# Light and heavy chain mutations against an HMA domain surface

The binder covers a mixed surface on its target: helix on one side, strand on the other, with short loops between. The target is an HMA domain-containing protein from a Deltaproteobacteria bacterium, and the binder is an antibody Fv, a heavy and a light variable domain. All structures and all verdicts on binding below are computed, not measured; whether any of these designs really binds is unknown.

Target sequence: MPRYLHGSRRNMRPIAIVPRPGHDIGIELHDAATCLRNAGIDAHNAASGRAFALIWVDDENVLNAVETLRIAGFQATALTETDVPH

Starting Fv, heavy then light: VH: QVQLVQSGAEVRKPGASVTVSCKTSGYTFTSPGIVWVRQAPGQGLEWMGVILPKDGNTYFAQKFKGRVTLTRDTSTSTVFMELSSLRSDDTAIYYCARLNPGDLDKQLGFSLDFWGQGTLVTVSS VL: DIVMTQSPLSLPVTPGEAASISCRSSQSLNVFNVDPGPDWYLQKPGQSPQLLIYLNSNRFTGVPHRFSGSGSGTEFTLKISRVEAEDVGVYYCMQTFSGLTFGQGTKVEIK

Residues are numbered sequentially along each chain, not by an antibody scheme. In the starting model, heavy V50 and Y59 (CDR-H2) and heavy F110 (CDR-H3) rest against target I71, and F110 also reaches target E67 and R70. Heavy L104 covers target V62 and L63. On the light chain, F32 (CDR-L1) fills a pocket lined by target A16, V18, F52, T77 and L79, D35 forms a salt bridge with target R70, and F97 (CDR-L3) lies over target R70 and Q75. This design is the first running best.

## Heavy V50->L / heavy F110->K / light V34->Y

Against the target, heavy V50->L/heavy F110->K/light V34->Y is predicted to make a much worse binder. The running best stays. Before the change, V50 touches target I71, F110 covers target E67, R70 and I71, and light V34 only grazes the strand edge. The mutant has no reliable predicted placement, so its new contacts cannot be read. Trading an aromatic ring for a charged lysine beside target I71 may contribute, but the three mutations are not separated.

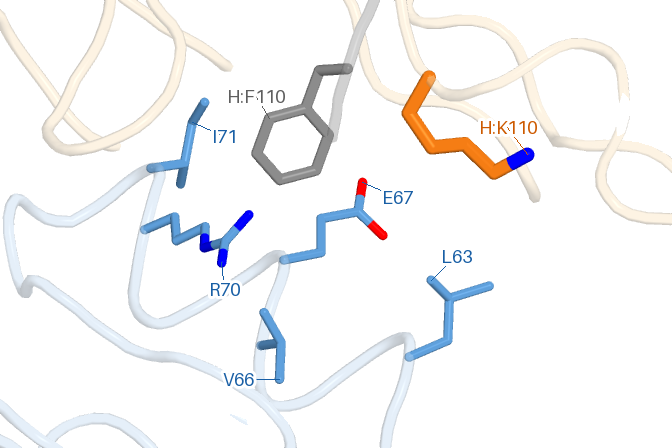
Close-up of heavy F110->K, laid onto the earlier design's pose, with target L63, V66, E67, R70 and I71 (old side chain gray, new one orange, target residues blue). Throughout, dashed lines are the polar contacts of just the one model drawn; only those that persist from model to model count as bonds in the text.

## Light F32->M

The predicted effect of light F32->M on target engagement is a reduction relative to the running best, which is kept. F32 touches five target residues; M32 keeps only F52 and L79. Light D35 also loses its salt bridge with target R70, while light V31 and V34 gain contact with target T77. The likely reason is that methionine, lacking a ring, fills the pocket less completely.

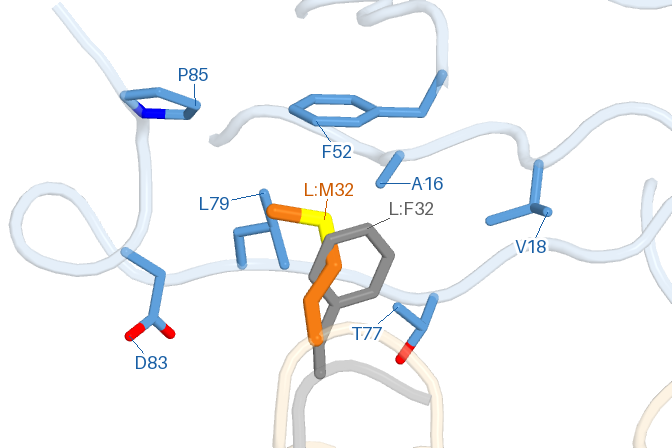
Close-up of light F32->M with target A16, V18, F52, T77, L79, D83 and P85.

## Heavy N57->I

The heavy N57->I mutant is predicted to be a weaker binder than the running best, so N57 remains. This CDR-H2 residue sits at the edge of the interface, brushing target N38 and A39. Isoleucine gains a firmer contact with A39, yet heavy L104 loses target L63 and light D35 loses its salt bridge with target R70. One added nonpolar contact probably does not repay those losses.

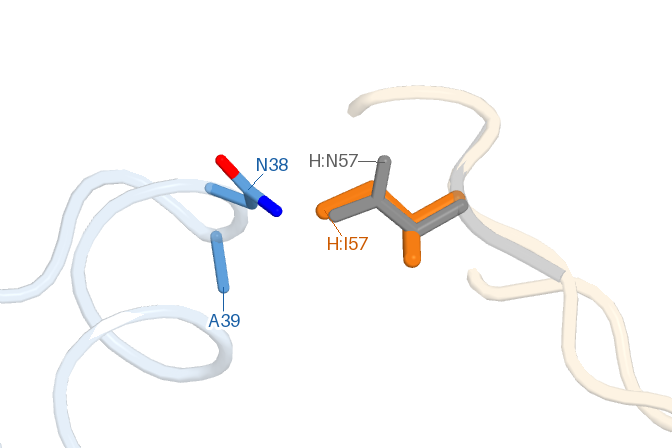
Close-up of heavy N57->I with target N38 and A39.

## Heavy L52->F

Against the target, heavy L52->F is predicted to make a better binder, and it becomes the running best. In CDR-H2, L52 makes only marginal contact with target T68. F52 reaches target E67 and I71 instead, and light V34 gains target T77. The larger aromatic side chain plausibly buries more of the nonpolar surface at I71.

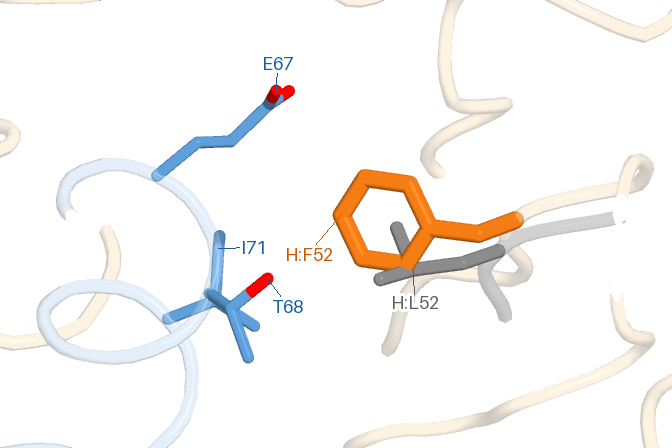
Close-up of heavy L52->F with target E67, T68 and I71.

## Heavy D55->R / light P36->V

The predicted effect of heavy D55->R/light P36->V on target engagement is an improvement over the running best, and both mutations are carried forward. In CDR-H2, D55 just meets target A39; R55 lies over A39 and G40, and its side chain hydrogen-bonds to the backbone of A39. Light V36, in CDR-L1, adds only a slight touch on target T77. Arginine's longer, polar side chain offers a plausible reason, though the pair is never split.

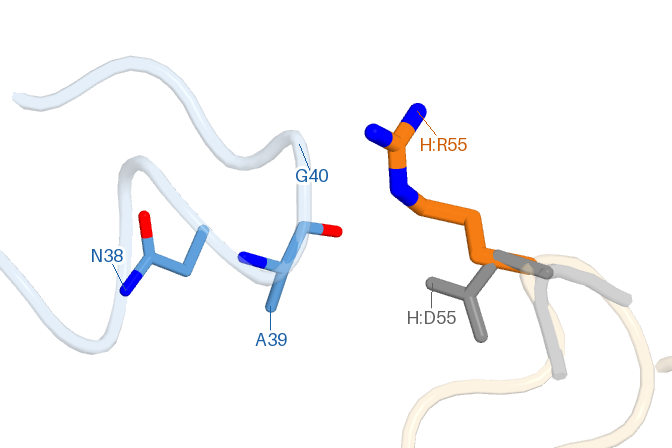
Close-up of heavy D55->R with target N38, A39 and G40.

## Heavy F52->L / light F32->Y / light F97->L

The heavy F52->L/light F32->Y/light F97->L mutant is predicted to be a much weaker binder than the running best, and none of it is kept. L52 loses target I71. Y32 leaves target V18 and T77 but gains D83, including a hydrogen bond to its backbone, and P85. L97 retains target Q75 but loses R70 and A76. Reduced aromatic coverage at heavy 52 and light 97 may explain the drop; the shares are unknown.

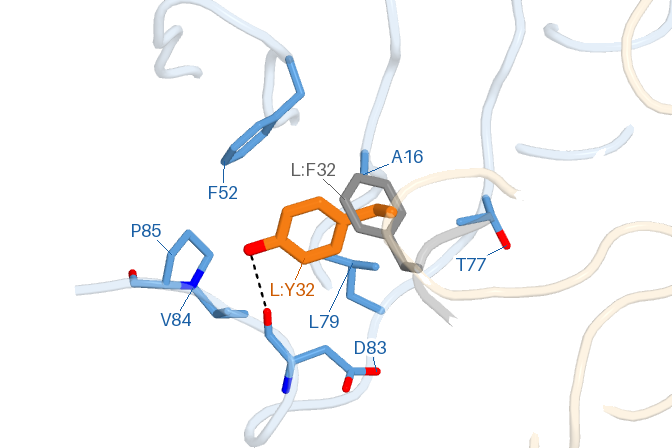
Close-up of light F32->Y with target A16, F52, T77, L79, D83, V84 and P85.

## Heavy F52->L / heavy L99->P

Against the target, heavy F52->L/heavy L99->P is predicted to make a worse binder, and the running best holds. L52 exchanges target E67 and I71 for T68. In CDR-H3, L99 covers E67 and I71, whereas P99 is left with a faint touch on E67. Heavy R55 also loses its hydrogen bond to target A39. Less nonpolar cover over I71 is a likely cause, shared between two positions.

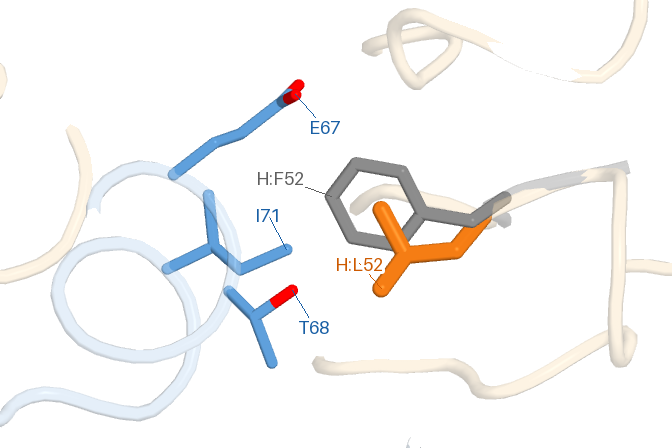
Close-up of heavy F52->L with target E67, T68 and I71.

## Heavy Y59->E / heavy L99->E / light S98->A

The predicted effect of heavy Y59->E/heavy L99->E/light S98->A on target engagement is a large reduction relative to the running best, which stands. E59 keeps target I71 but drops T68 and A72. E99 places a negative charge near target E67, and A98 cannot make the side-chain hydrogen bond that S98 gives the backbone of target G73. Charge repulsion at E67 is a plausible contributor, but the three changes are tested only together.

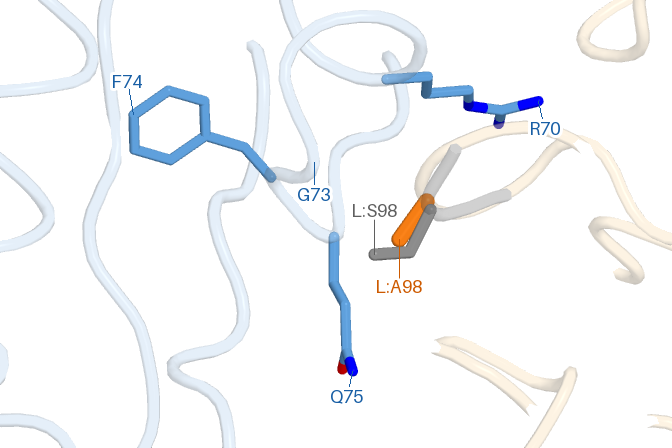
Close-up of light S98->A with target R70, G73, F74 and Q75.

## Heavy L108->I / light F97->L

The heavy L108->I/light F97->L mutant is predicted to be a weaker binder than the running best; neither mutation is adopted. I108, in CDR-H3, keeps its backbone hydrogen bond to target R70 and its contacts with L63 and V66, losing only A78. L97 again gives up target R70 and A76. The loss of the aromatic ring at light 97 looks like the larger change, but the pair does not prove it.

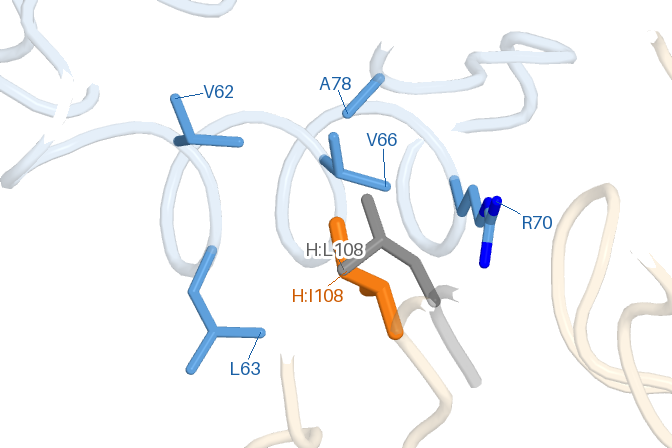
Close-up of heavy L108->I with target V62, L63, V66, R70 and A78.

## Light F32->L / light F97->Y

Against the target, light F32->L/light F97->Y is predicted to make an essentially unchanged binder, and the running best is retained. L32 keeps only target F52 from the pocket, while Y97 holds R70 and Q75 and light V34 gains T77. Keeping an aromatic ring at light 97 may help offset the thinner contact at 32. In this pairing, at least, position 32 tolerates losing its ring.

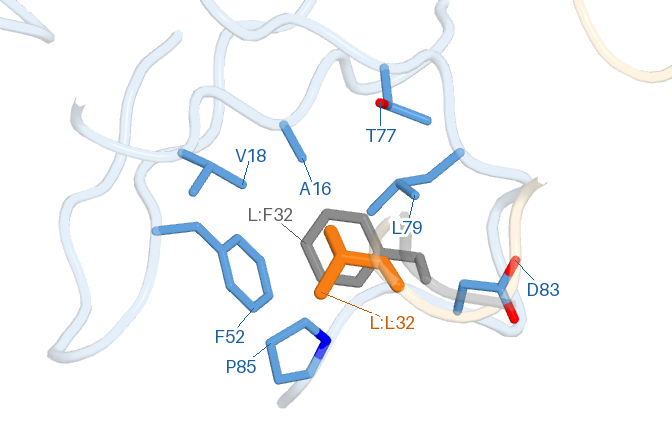
Close-up of light F32->L with target A16, V18, F52, T77, L79, D83 and P85.

## Heavy K106->D / light V34->I / light L100->I

The predicted effect of heavy K106->D/light V34->I/light L100->I on target engagement is an improvement over the running best, and all three mutations are carried forward. In CDR-H3, K106 has no lasting contact; D106 forms a salt bridge with target R13. I34 lightly touches target T77, A78 and L79, and I100 stays on I71 just as L100 does. The new opposite-charge pair is the clearest candidate reason, though the trio is not dissected.

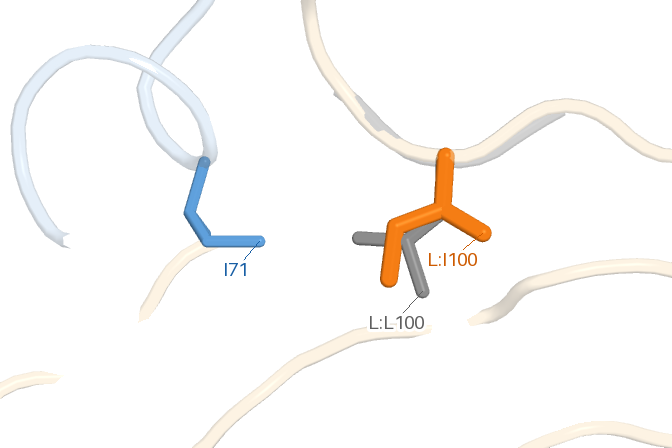
Close-up of light L100->I with target I71.

## Heavy Y59->V

The heavy Y59->V mutant is predicted to be a weaker binder than the running best, so Y59 stays. Tyrosine spans target T68, I71 and A72; valine reaches only I71. Heavy W47 gains I71 and light F32 gains P85, without rescuing the prediction. The smaller side chain probably leaves too much of the helix uncovered.

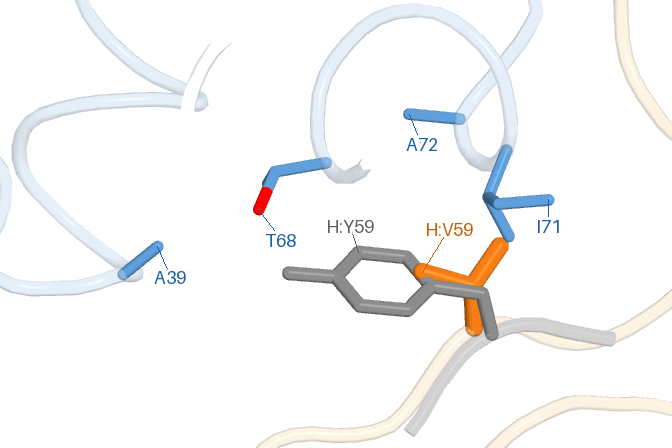
Close-up of heavy Y59->V with target A39, T68, I71 and A72.

## Heavy F110->L / light S98->N

Against the target, heavy F110->L/light S98->N is predicted to make a much worse binder, and the running best is unchanged. L110 keeps target E67 and R70 but loses L63 and V66. N98 touches G73 and Q75 without the hydrogen bond to the G73 backbone. Lost aromatic bulk and a lost polar contact are both plausible causes, and they cannot be told apart here.

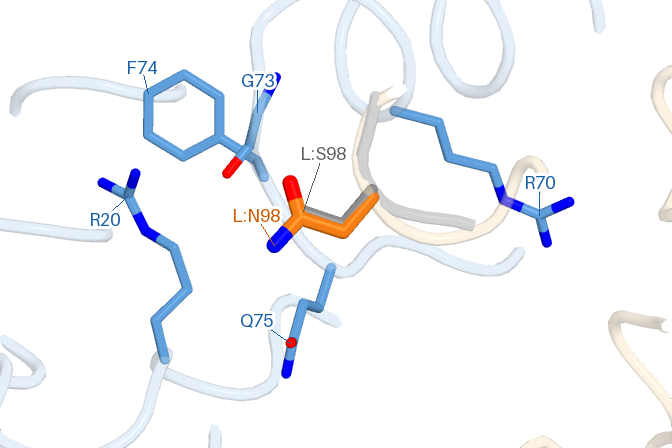
Close-up of light S98->N with target R20, R70, G73, F74 and Q75.

## Heavy D103->E / light N33->G

The predicted effect of heavy D103->E/light N33->G on target engagement is negligible: comparable to the running best, which is kept. Neither position makes a stable contact with the target before or after. D103->E also preserves the negative charge, so a flat result is unsurprising.

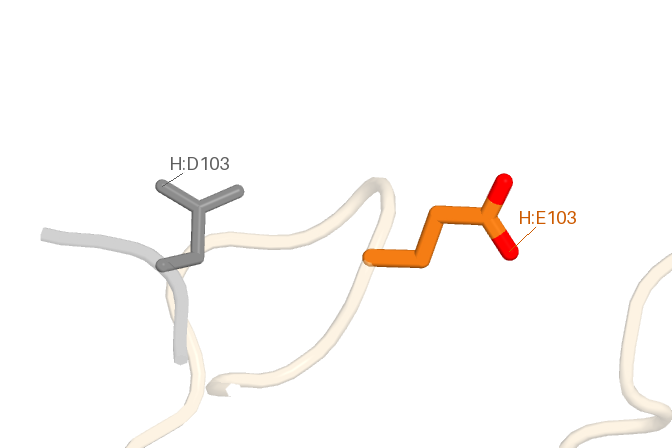
Close-up of heavy D103->E, with the old binder laid onto the new pose; no target residue is close enough to be drawn.

## Heavy L99->A / light F32->Y / light F97->L

The heavy L99->A/light F32->Y/light F97->L mutant is predicted to be a much weaker binder than the running best, and it is set aside. L99 covers target E67 and I71, F32 fills its pocket, and F97 spans R70, Q75 and A76. The mutant's placement is too uncertain to read new contacts. Lost nonpolar bulk at heavy 99 may matter, but no single mutation can be blamed.

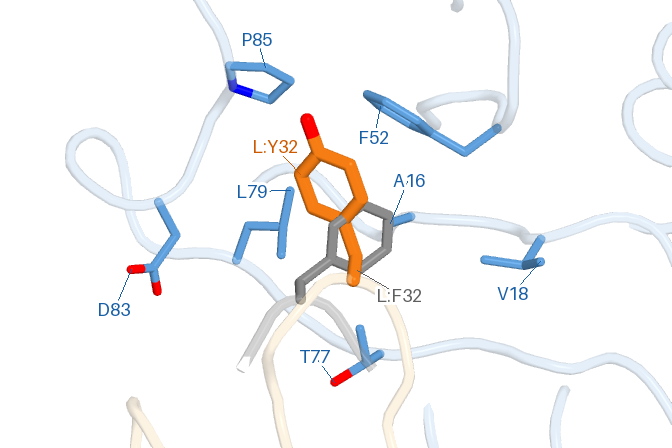
Close-up of light F32->Y with target A16, V18, F52, T77, L79, D83 and P85.

## Light D35->N

Against the target, light D35->N is predicted to make an essentially unchanged binder, and D35 is retained. The salt bridge seen in the starting model is absent from the running best, where D35 has no stable target contact; N35 has none either. Removing its charge therefore costs little in the prediction, although heavy L108 loses target A78.

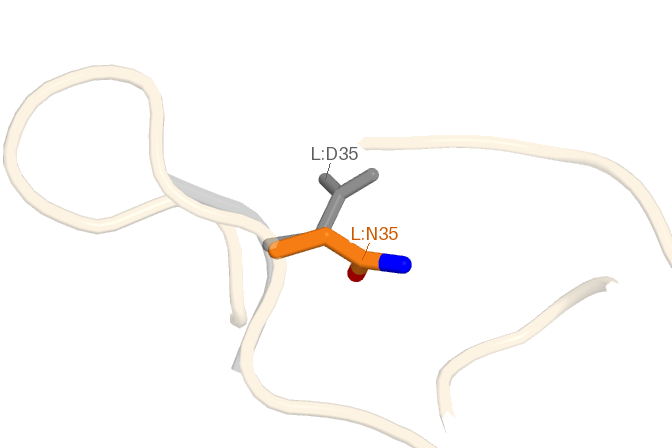
Close-up of light D35->N; no target residue is close enough to be drawn.

## The overall best

The overall best carries heavy L52->F, D55->R and K106->D with light V34->I, P36->V and L100->I. It is predicted to bind far better than the start.

Final Fv, heavy then light: VH: QVQLVQSGAEVRKPGASVTVSCKTSGYTFTSPGIVWVRQAPGQGLEWMGVIFPKRGNTYFAQKFKGRVTLTRDTSTSTVFMELSSLRSDDTAIYYCARLNPGDLDDQLGFSLDFWGQGTLVTVSS VL: DIVMTQSPLSLPVTPGEAASISCRSSQSLNVFNIDVGPDWYLQKPGQSPQLLIYLNSNRFTGVPHRFSGSGSGTEFTLKISRVEAEDVGVYYCMQTFSGITFGQGTKVEIK

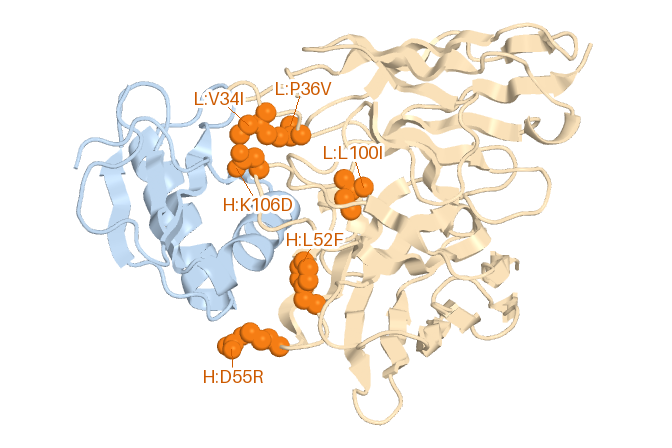
The whole final complex, target pale blue and binder pale orange, with side chains that differ from the start shown as orange spheres.

## What this target wants from a binder

The predictions favor broad nonpolar cover over target I71 and its helix neighbors. Heavy 52 wants phenylalanine rather than leucine, and heavy 59 wants tyrosine rather than valine; single mutations support both. Heavy 99 and 110 appear to want leucine and phenylalanine, since every replacement tried there falls in a losing combination.

On the light chain, position 97 seems to prefer an aromatic residue: tyrosine is tolerated in its one pairing, while leucine appears only in losing ones. Phenylalanine suits light 32 better than methionine, but leucine passes alongside F97->Y, so a ring is not strictly required. Serine at light 98 offers a hydrogen bond to the G73 backbone that alanine and asparagine lose, again only in combinations.

At the rim, the predictions favor arginine at heavy 55, near A39, and aspartate at heavy 106, facing R13, though both arrive with other mutations. Best avoided are isoleucine at heavy 57 and, more tentatively, glutamate at heavy 99 near E67 and lysine at heavy 110. Heavy 103 and light 33 and 35 look permissive to the changes tried, making them poor places to seek large gains.